# Side-chain changes in a minibinder against a bacterial cytidyltransferase-like protein

A phenylalanine near the target's C-terminus stood out at the binding site, its ring surrounded by leucine, methionine and phenylalanine side chains from the starting design. The target was a bacterial cytidyltransferase-like domain-containing protein, and the design an 88-residue minibinder.

Target sequence: MRNGKKIGITAGTFDLCHAGHMLVFKEAKTVCDYLIVALQDDPSDTPPDYRGKKKNKPVMSLEERKVILEGIRYIDEIVVYHSEQDLHDLLVKLEPDIRIIGSDWKGKNYTGHELPMETYFNSRGHSFSTSALRERVFKAEFLKSKEQERRGASE

Starting binder sequence: GLKDFMSEEELEQLAEMFEEVENSPDPRLQAMTPPEKALMAFRKLLRMNDPDEEGPPGPLHPEDYILTPEDLEFADELYEAIMEWRNQ

Modelled complex:
């Protein structure tokens, strides 16, 4: 509690910000009074994750993602971080009252899981995702390109 | 073709994921045709490589198993690209 406000924090890249991200922020505000978003600048410049896979570069620049998030009424503060170690250090420094994280992490060793703060696991009551949006764009462009090739072929 | 939209590294990753889907004990995947499995591999790869995916590599979500006619056309192209890559 700071100045009588419960401080919440959630972390992510928030690339191609979509309806699912809005629902996450809305749910977060049901359990905190002041929501901090820890925004990762570029996960592709960090060491491979625990799976050994290098993360993809975001489609949107850091500045584009910041401008979008600054327009969202649920978010009270945005803090940029780079590595998982930087996120851990940020959590230690800010001492938020509650960590908001995806329910897929329940029972797993997410960054900061050992810290003495309450954890709230988001419900996943929707089907919106960055992955689905990326497929929709990719498929649409590919099928458009295939149709142009058909029109260009002599018969 | 699909080669204009995917790098050699991306095609390799897709082919590796396709093999994983082919060998899956999951009954939903076992019932699928090879092109449908190629689409499932593509969807799983997108989820694993999503910069906003903070959890461990998760399974496909229930909605990923929904296939439209347009999806099936795309699935055929994915499967063809995988087989061409394997045979080079």
């Amino acid at each position: 509690m700071r100045n009588g406000k419960k401080i919440g924090i959630t972390a992510g890249t928030f690339d191609l910000c979509h309806a699912g991200h809005m629902l996450v922020f809305k749910e977060a505000k049901t359990v905190c009074d002041y929501l901090i978003v820890a925004l990762q600048d570029d996960p592709s410049d960090t060491p491979p994750d625990y799976r050994g896979k290098k993360k993809n570069k975001p489609v949107m620049s850091l500045e584009e993602r910041k401008v979008i998030l600054e327009g969202i009424r649920y978010i009270d503060e945005i803090v940029v971080y780079h590595s998982e170690q930087d996120l851990h250090d940020l959590l230690v420094k800010l001492e938020p009252d509650i960590r908001i994280i995806g329910s897929d992490w329940k029972g797993k060793n997410y960054t900061g899981h050992e810290l003495p703060m309450e954890t709230y696991f988001n419900s996943r009551g929707h089907s919106f995702s960055t992955s689905a949006l990326r497929e929709r764009v990719f498929k649409a462009e590919f099928l458009k390109s295939k149709e142009q090739e058909r029109r260009g072929a002599s018969e | 073709g699909l080669k204009d939209f995917m790098s050699e590294e991306e095609l390799e990753q897709l082919a590796e994921m396709f093999e994983e889907v082919e060998n899956s004990p999951d009954p939903r995947l076992q019932a699928m045709t090879p092109p449908e499995k190629a689409l499932m591999a593509f969807r799983k790869l997108l989820r694993m490589n999503d910069p906003d995916e903070e959890g461990p590599p998760g399974p496909l979500h229930p909605e990923d198993y929904i296939l439209t006619p347009e999806d099936l056309e795309f699935a055929d192209e994915l499967y063809e690209a995988i087989m061409e890559w394997r045979n080079q």

That phenylalanine, F138, shared a target helix with E135, K139, F142 and K146. All structures and binding outcomes were computed, not measured in the laboratory. Each trial modified the current lead, initially the starting design.

## Trial 1: R43→Y/E77→P

Binder R43, in helix 3, formed a salt bridge with target E135, while E77, in helix 4, touched target F142 and paired with K146. With R43→Y/E77→P, predicted binding deteriorated sharply. The variant could not be placed reliably. Lost salt bridges or a helix distorted by proline could have been responsible.

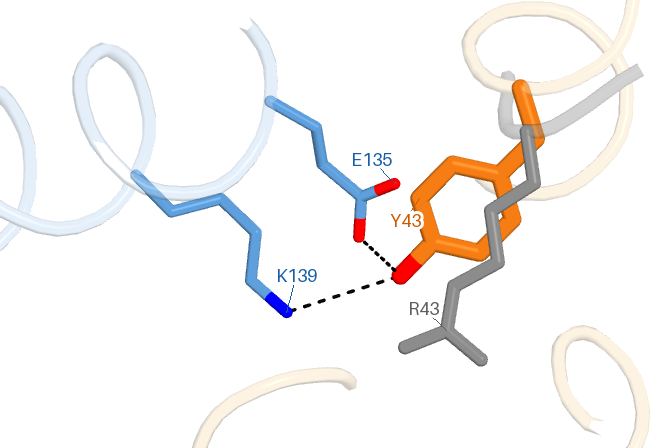
R43→Y is shown near target E135 and K139, with the old side chain gray, the new one orange and target residues blue. In every panel, a dashed line is a polar contact in that particular model; the description keeps to bonds found in a majority of the models.

## Trial 2: H61→D

H61→D replaced a binder loop histidine that grazed target R124. Between the current lead and the variant, neither was the better predicted binder, and the lead was retained. The aspartate found no lasting partner, suggesting that a nearby opposite charge does not guarantee a salt bridge.

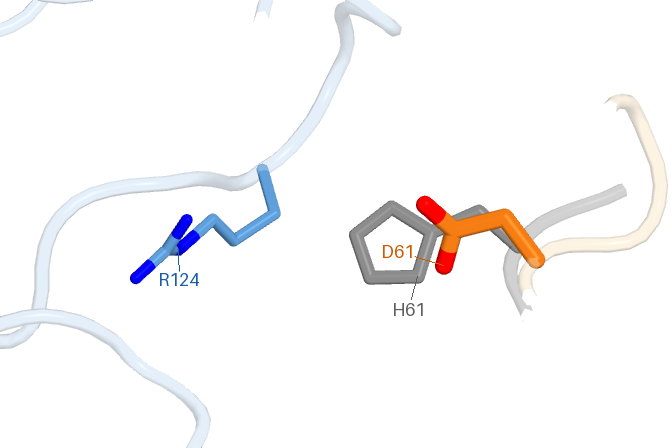
H61→D is shown near target R124.

## Trial 3: P57→T/F74→Q

Binder loop residue P57 rested on target Y50 and R51, and F74, in helix 4, on target F138, K139 and F142. Predicted affinity declined with P57→T/F74→Q. No dependable arrangement emerged, so lost nonpolar packing at either position remained only a plausible cause.

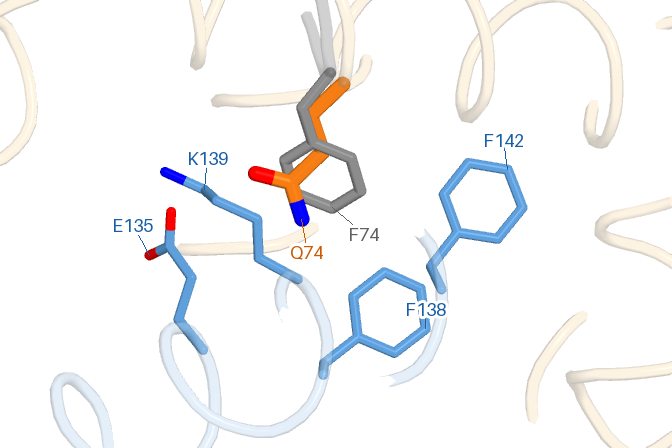
F74→Q is shown with target E135, F138, K139 and F142.

## Trial 4: Q13→E/L46→N

Binder Q13, in helix 1, had no consistent partner; L46, in helix 3, lay against target E135 and hydrogen-bonded to S131 through its backbone. In the prediction, Q13→E/L46→N looked like a better binder and became the current lead.

E13 formed a salt bridge with target K53, whereas N46 only brushed S131 and E135. Binder E20 and M48 also engaged target Y50, and N49 bonded to target R51. The new charge pair may have secured this target loop, although the trial did not separate the changes.

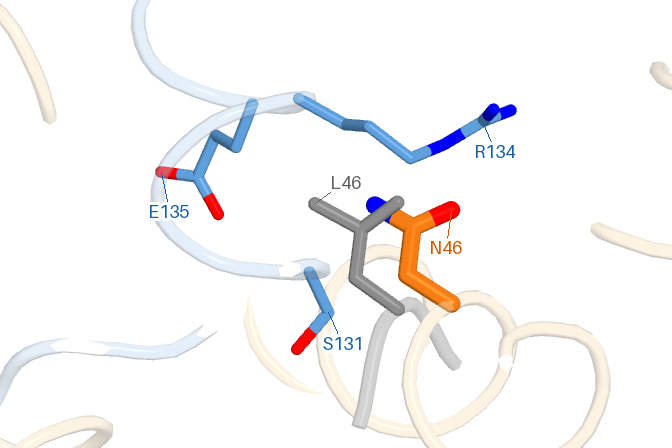
L46→N is shown with target S131, R134 and E135.

## Trial 5: R43→Q/E53→Q

R43→Q/E53→Q neutralized both the binder arginine paired with target E135 and a loop glutamate skimming target A11, G12 and W105. This binder was predicted to underperform the current lead by a wide margin.

Q43 hydrogen-bonded to E135 and the Q53 backbone to target K55, while binder E20 lost its bond to Y50. A neutral amide may have been a poor substitute for arginine's charge, though E53→Q could also have contributed.

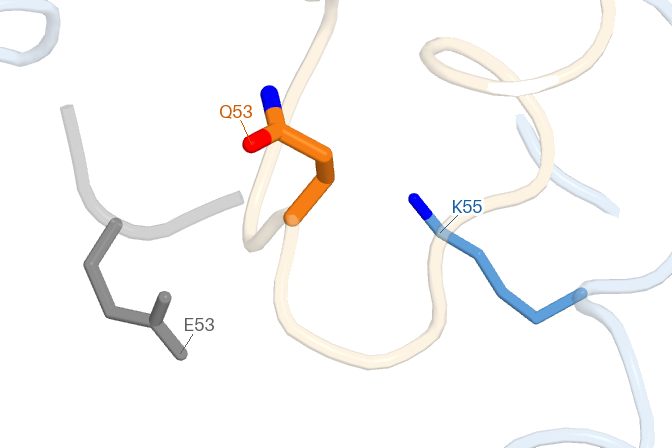
E53→Q is shown near target K55, with the old binder overlaid on the new pose.

## Trial 6: L39→Y

Binder L39, in helix 3, scarcely reached target E135. With L39→Y, modelled binding deteriorated greatly. The tyrosine packed against E135 and hydrogen-bonded to it, but binder R43 lost its packing there and E20 its bond to target Y50. The larger ring probably crowded a more valuable interaction.

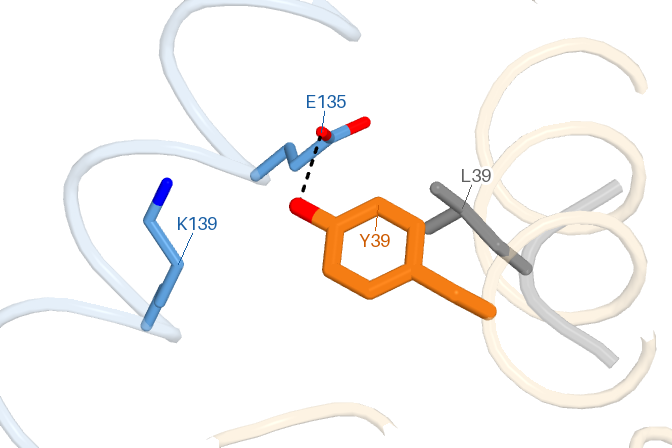
L39→Y is shown with target E135 and K139.

## Trial 7: E77→K

E77→K reversed the charge of the binder residue lying against target F142 and paired with K146. Of the two designs, the better predicted binder was the current lead. Lysine still touched F142 but lost K146, suggesting that the negative charge mattered beyond packing.

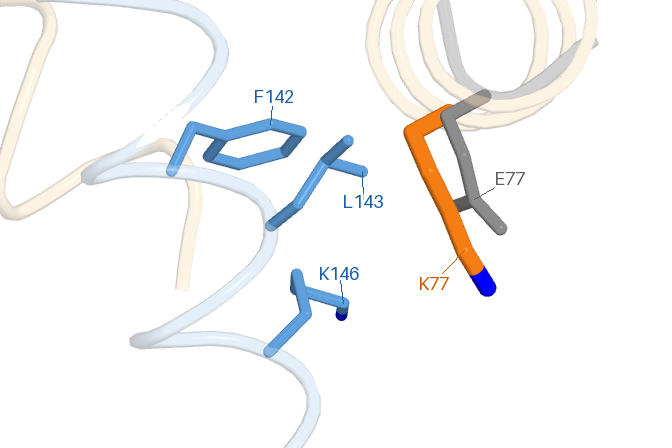
E77→K is shown with target F142, L143 and K146.

## Trial 8: M48→V/D71→R

Binder M48, in helix 3, contacted target Y50 and R51; D71, in helix 4, paired with target K139 near E135. Predicted affinity declined steeply with M48→V/D71→R.

V48 kept R51 and made a backbone bond to target K55, but lost Y50. R71 paired with E135 while approaching the like charge of K139. Either valine's shorter reach or the rearranged charges could explain the decline.

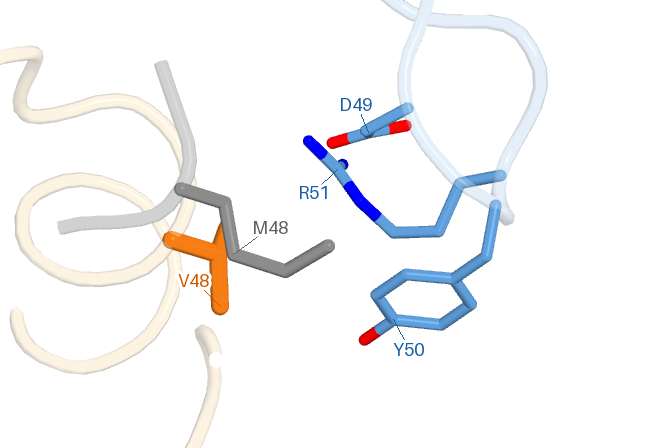
M48→V is shown with target D49, Y50 and R51.

## Trial 9: M48→L

M48→L altered only the binder methionine lying on target Y50 and R51. As modelled, the variant looked like a better binder, and it became the current lead.

Leucine retained both partners, binder P51 gained packing against target N56 and K57, and the binder's G1 backbone bonded to target E149. Less flexible than methionine and well suited to helices, leucine may have provided similar packing at a lower entropic cost.

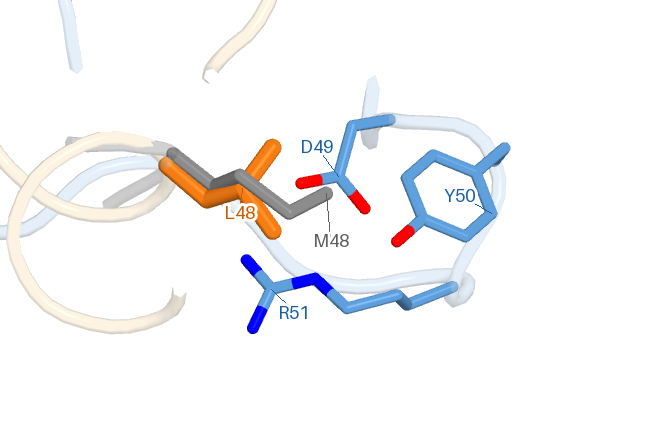
M48→L is shown with target D49, Y50 and R51.

## Trial 10: G55→W

G55→W replaced a binder loop glycine that lightly touched target W105. The resulting binder was predicted to underperform the current lead.

Tryptophan lay against target Y50, K54 and K55 and bonded to the P48 backbone. However, binder E20 exchanged its Y50 contacts for a salt bridge with target R51, and L48 lost R51. The added bulk apparently disturbed a better arrangement.

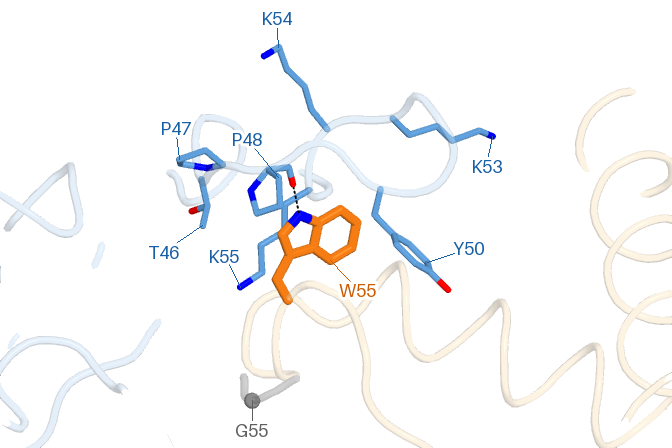
G55→W is shown with target P48, Y50, K54 and K55, with the old binder overlaid on the new pose.

## Trial 11: L48→I/D52→L

Binder L48 rested on target Y50 and R51, while loop residue D52 hydrogen-bonded to target H21, T130 and the backbone of F14 and D15. With L48→I/D52→L, predicted binding deteriorated.

Isoleucine, β-branched like valine, also lost Y50. L52 merely grazed target W105, and binder E53 took over bonds to F14 and H21. This suggested a pocket suited to a carboxylate, though either change could have caused the decline.

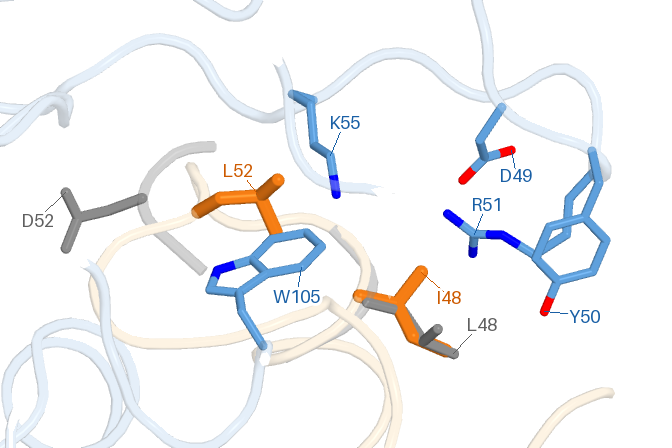
L48→I/D52→L is shown with target Y50, R51, K55 and W105, with the old binder overlaid on the new pose.

## Trial 12: E70→D

E70→D shortened a binder helix 4 side chain that touched target L143. Neither design was predicted to bind better, so the current lead stood. Aspartate contacted both K139 and L143, and probably sufficed because charge and packing were preserved.

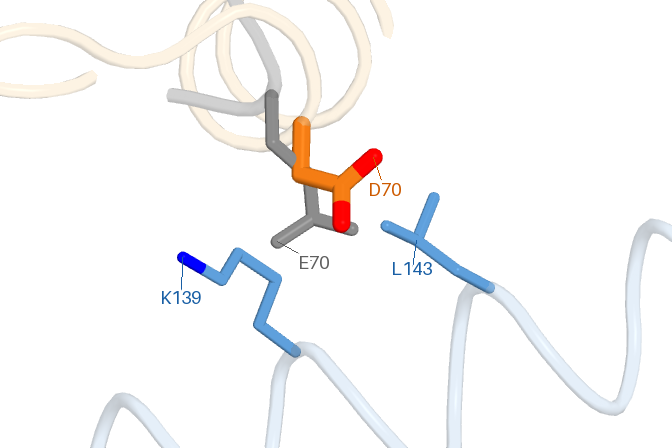
E70→D is shown with target K139 and L143.

## Trial 13: D52→E/E63→Q

Binder D52 occupied the polar pocket at target F14, D15 and H21, and loop residue E63 touched target S127. With D52→E/E63→Q, predicted affinity showed no real departure from the current lead, which was kept.

E52 preserved the bonds to F14, D15 and H21, while Q63 made no persistent contact. The pocket seemed to accept a longer carboxylate.

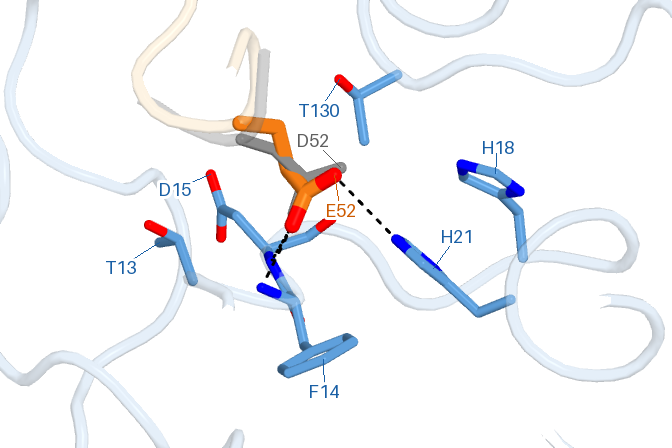
D52→E is shown with target F14, D15, H21 and T130.

## Trial 14: N46→Y

In the current lead, N46 hydrogen-bonded to target R134 through its backbone. The N46→Y variant looked like a better binder in the prediction and was carried forward. Tyrosine kept that bond and packed against R134 and E135, its ring presumably covering their aliphatic portions as the small asparagine could not.

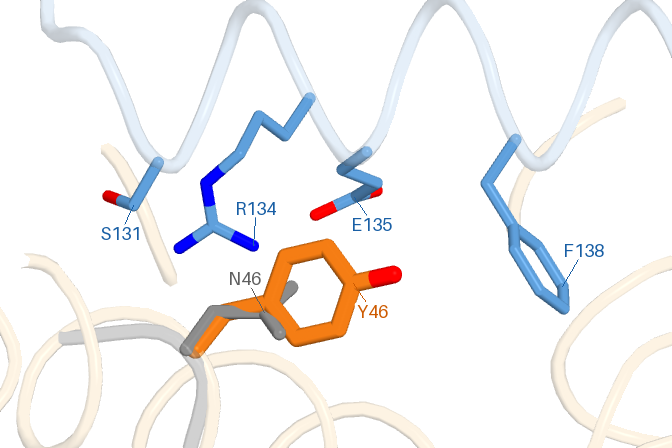
N46→Y is shown with target S131, R134, E135 and F138.

## Trial 15: R47→A

R47→A removed a positive charge in binder helix 3 near target R124. This binder was expected to match the current lead and was not adopted. Alanine only skimmed target K55 and S131, and any repulsion it relieved was probably minor.

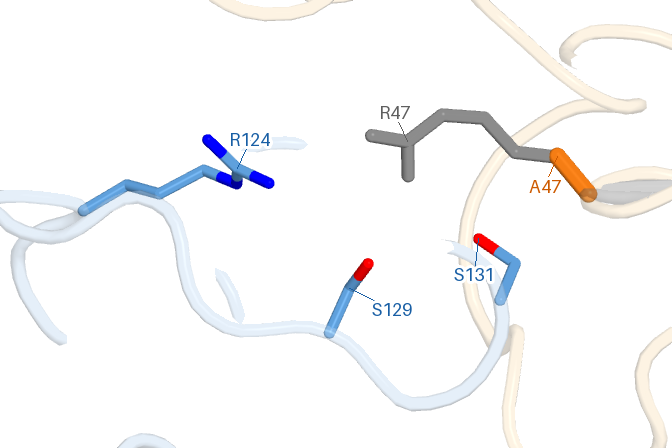
R47→A is shown with target R124, S129 and S131.

## Trial 16: E16→D

Binder E16, in helix 1, made marginal contact with target K53. With E16→D, predicted binding held steady, and the current lead remained. The shorter aspartate had no regular partner, implying that the original contact contributed little.

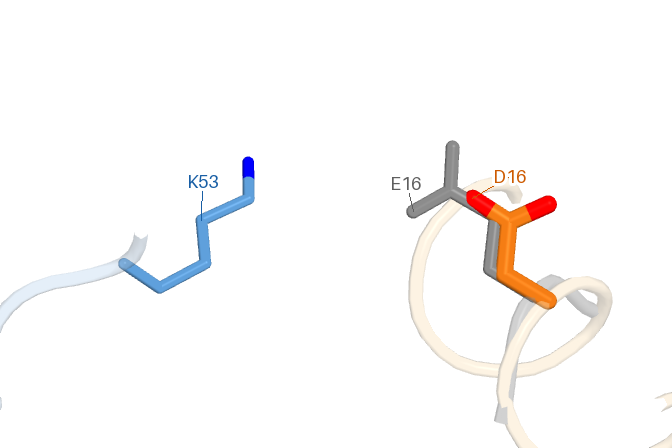
E16→D is shown near target K53.

## Trial 17: E13→M

E13→M replaced the binder glutamate paired with target K53. Of the two designs, the current lead was by far the better predicted binder. Methionine made no sustained contact, and binder E20 and L48 both lost target Y50. This isolated change supported the inference that the salt bridge positioned the target loop for neighboring contacts.

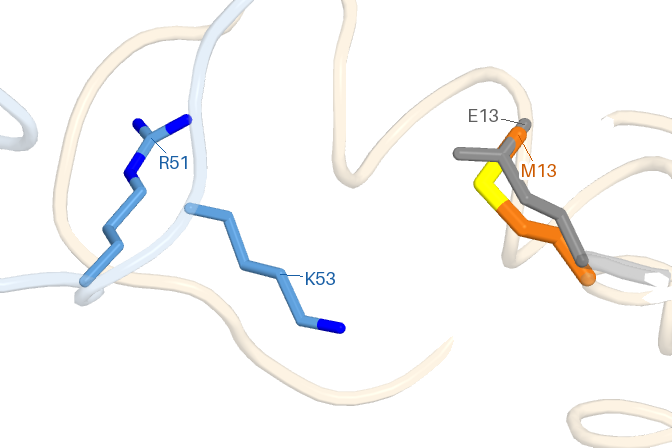
E13→M is shown with target R51 and K53.

## The resulting design and the target's preferences

The best design came from trial 14 and differed from the start by Q13→E/L46→Y/M48→L. It was predicted to bind far better than the starting design, with a confidently modelled interface.

Final binder sequence: GLKDFMSEEELEELAEMFEEVENSPDPRLQAMTPPEKALMAFRKLYRLNDPDEEGPPGPLHPEDYILTPEDLEFADELYEAIMEWRNQ

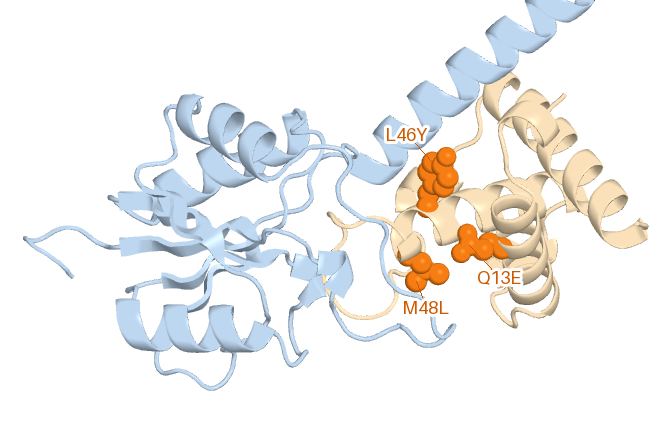
The final complex is shown with the target pale blue, the binder pale orange and side chains differing from the start as orange spheres.

Along the target helix, the predictions favored tyrosine at binder position 46 and an acidic residue at 77 facing target K146. Evidence from paired changes also supported keeping binder R43, D71 and F74. Binder L2, F5, M6 and F42 completed the nonpolar cover around target F138 but were never varied.

At the target loop bearing Y50 and K53, the predictions favored glutamate at binder position 13 and leucine at 48, with E20 bonded to Y50. The pocket at target F14, D15 and H21 appeared to suit either aspartate or glutamate at binder position 52.

Bulky aromatics at binder positions 39 and 55, loss of the charge at 13 and its reversal at 77 were disfavored, as were, less certainly, β-branched residues at 48. Overall, the predictions favored added packing that left the main charge pairs and the contacts with target Y50 intact.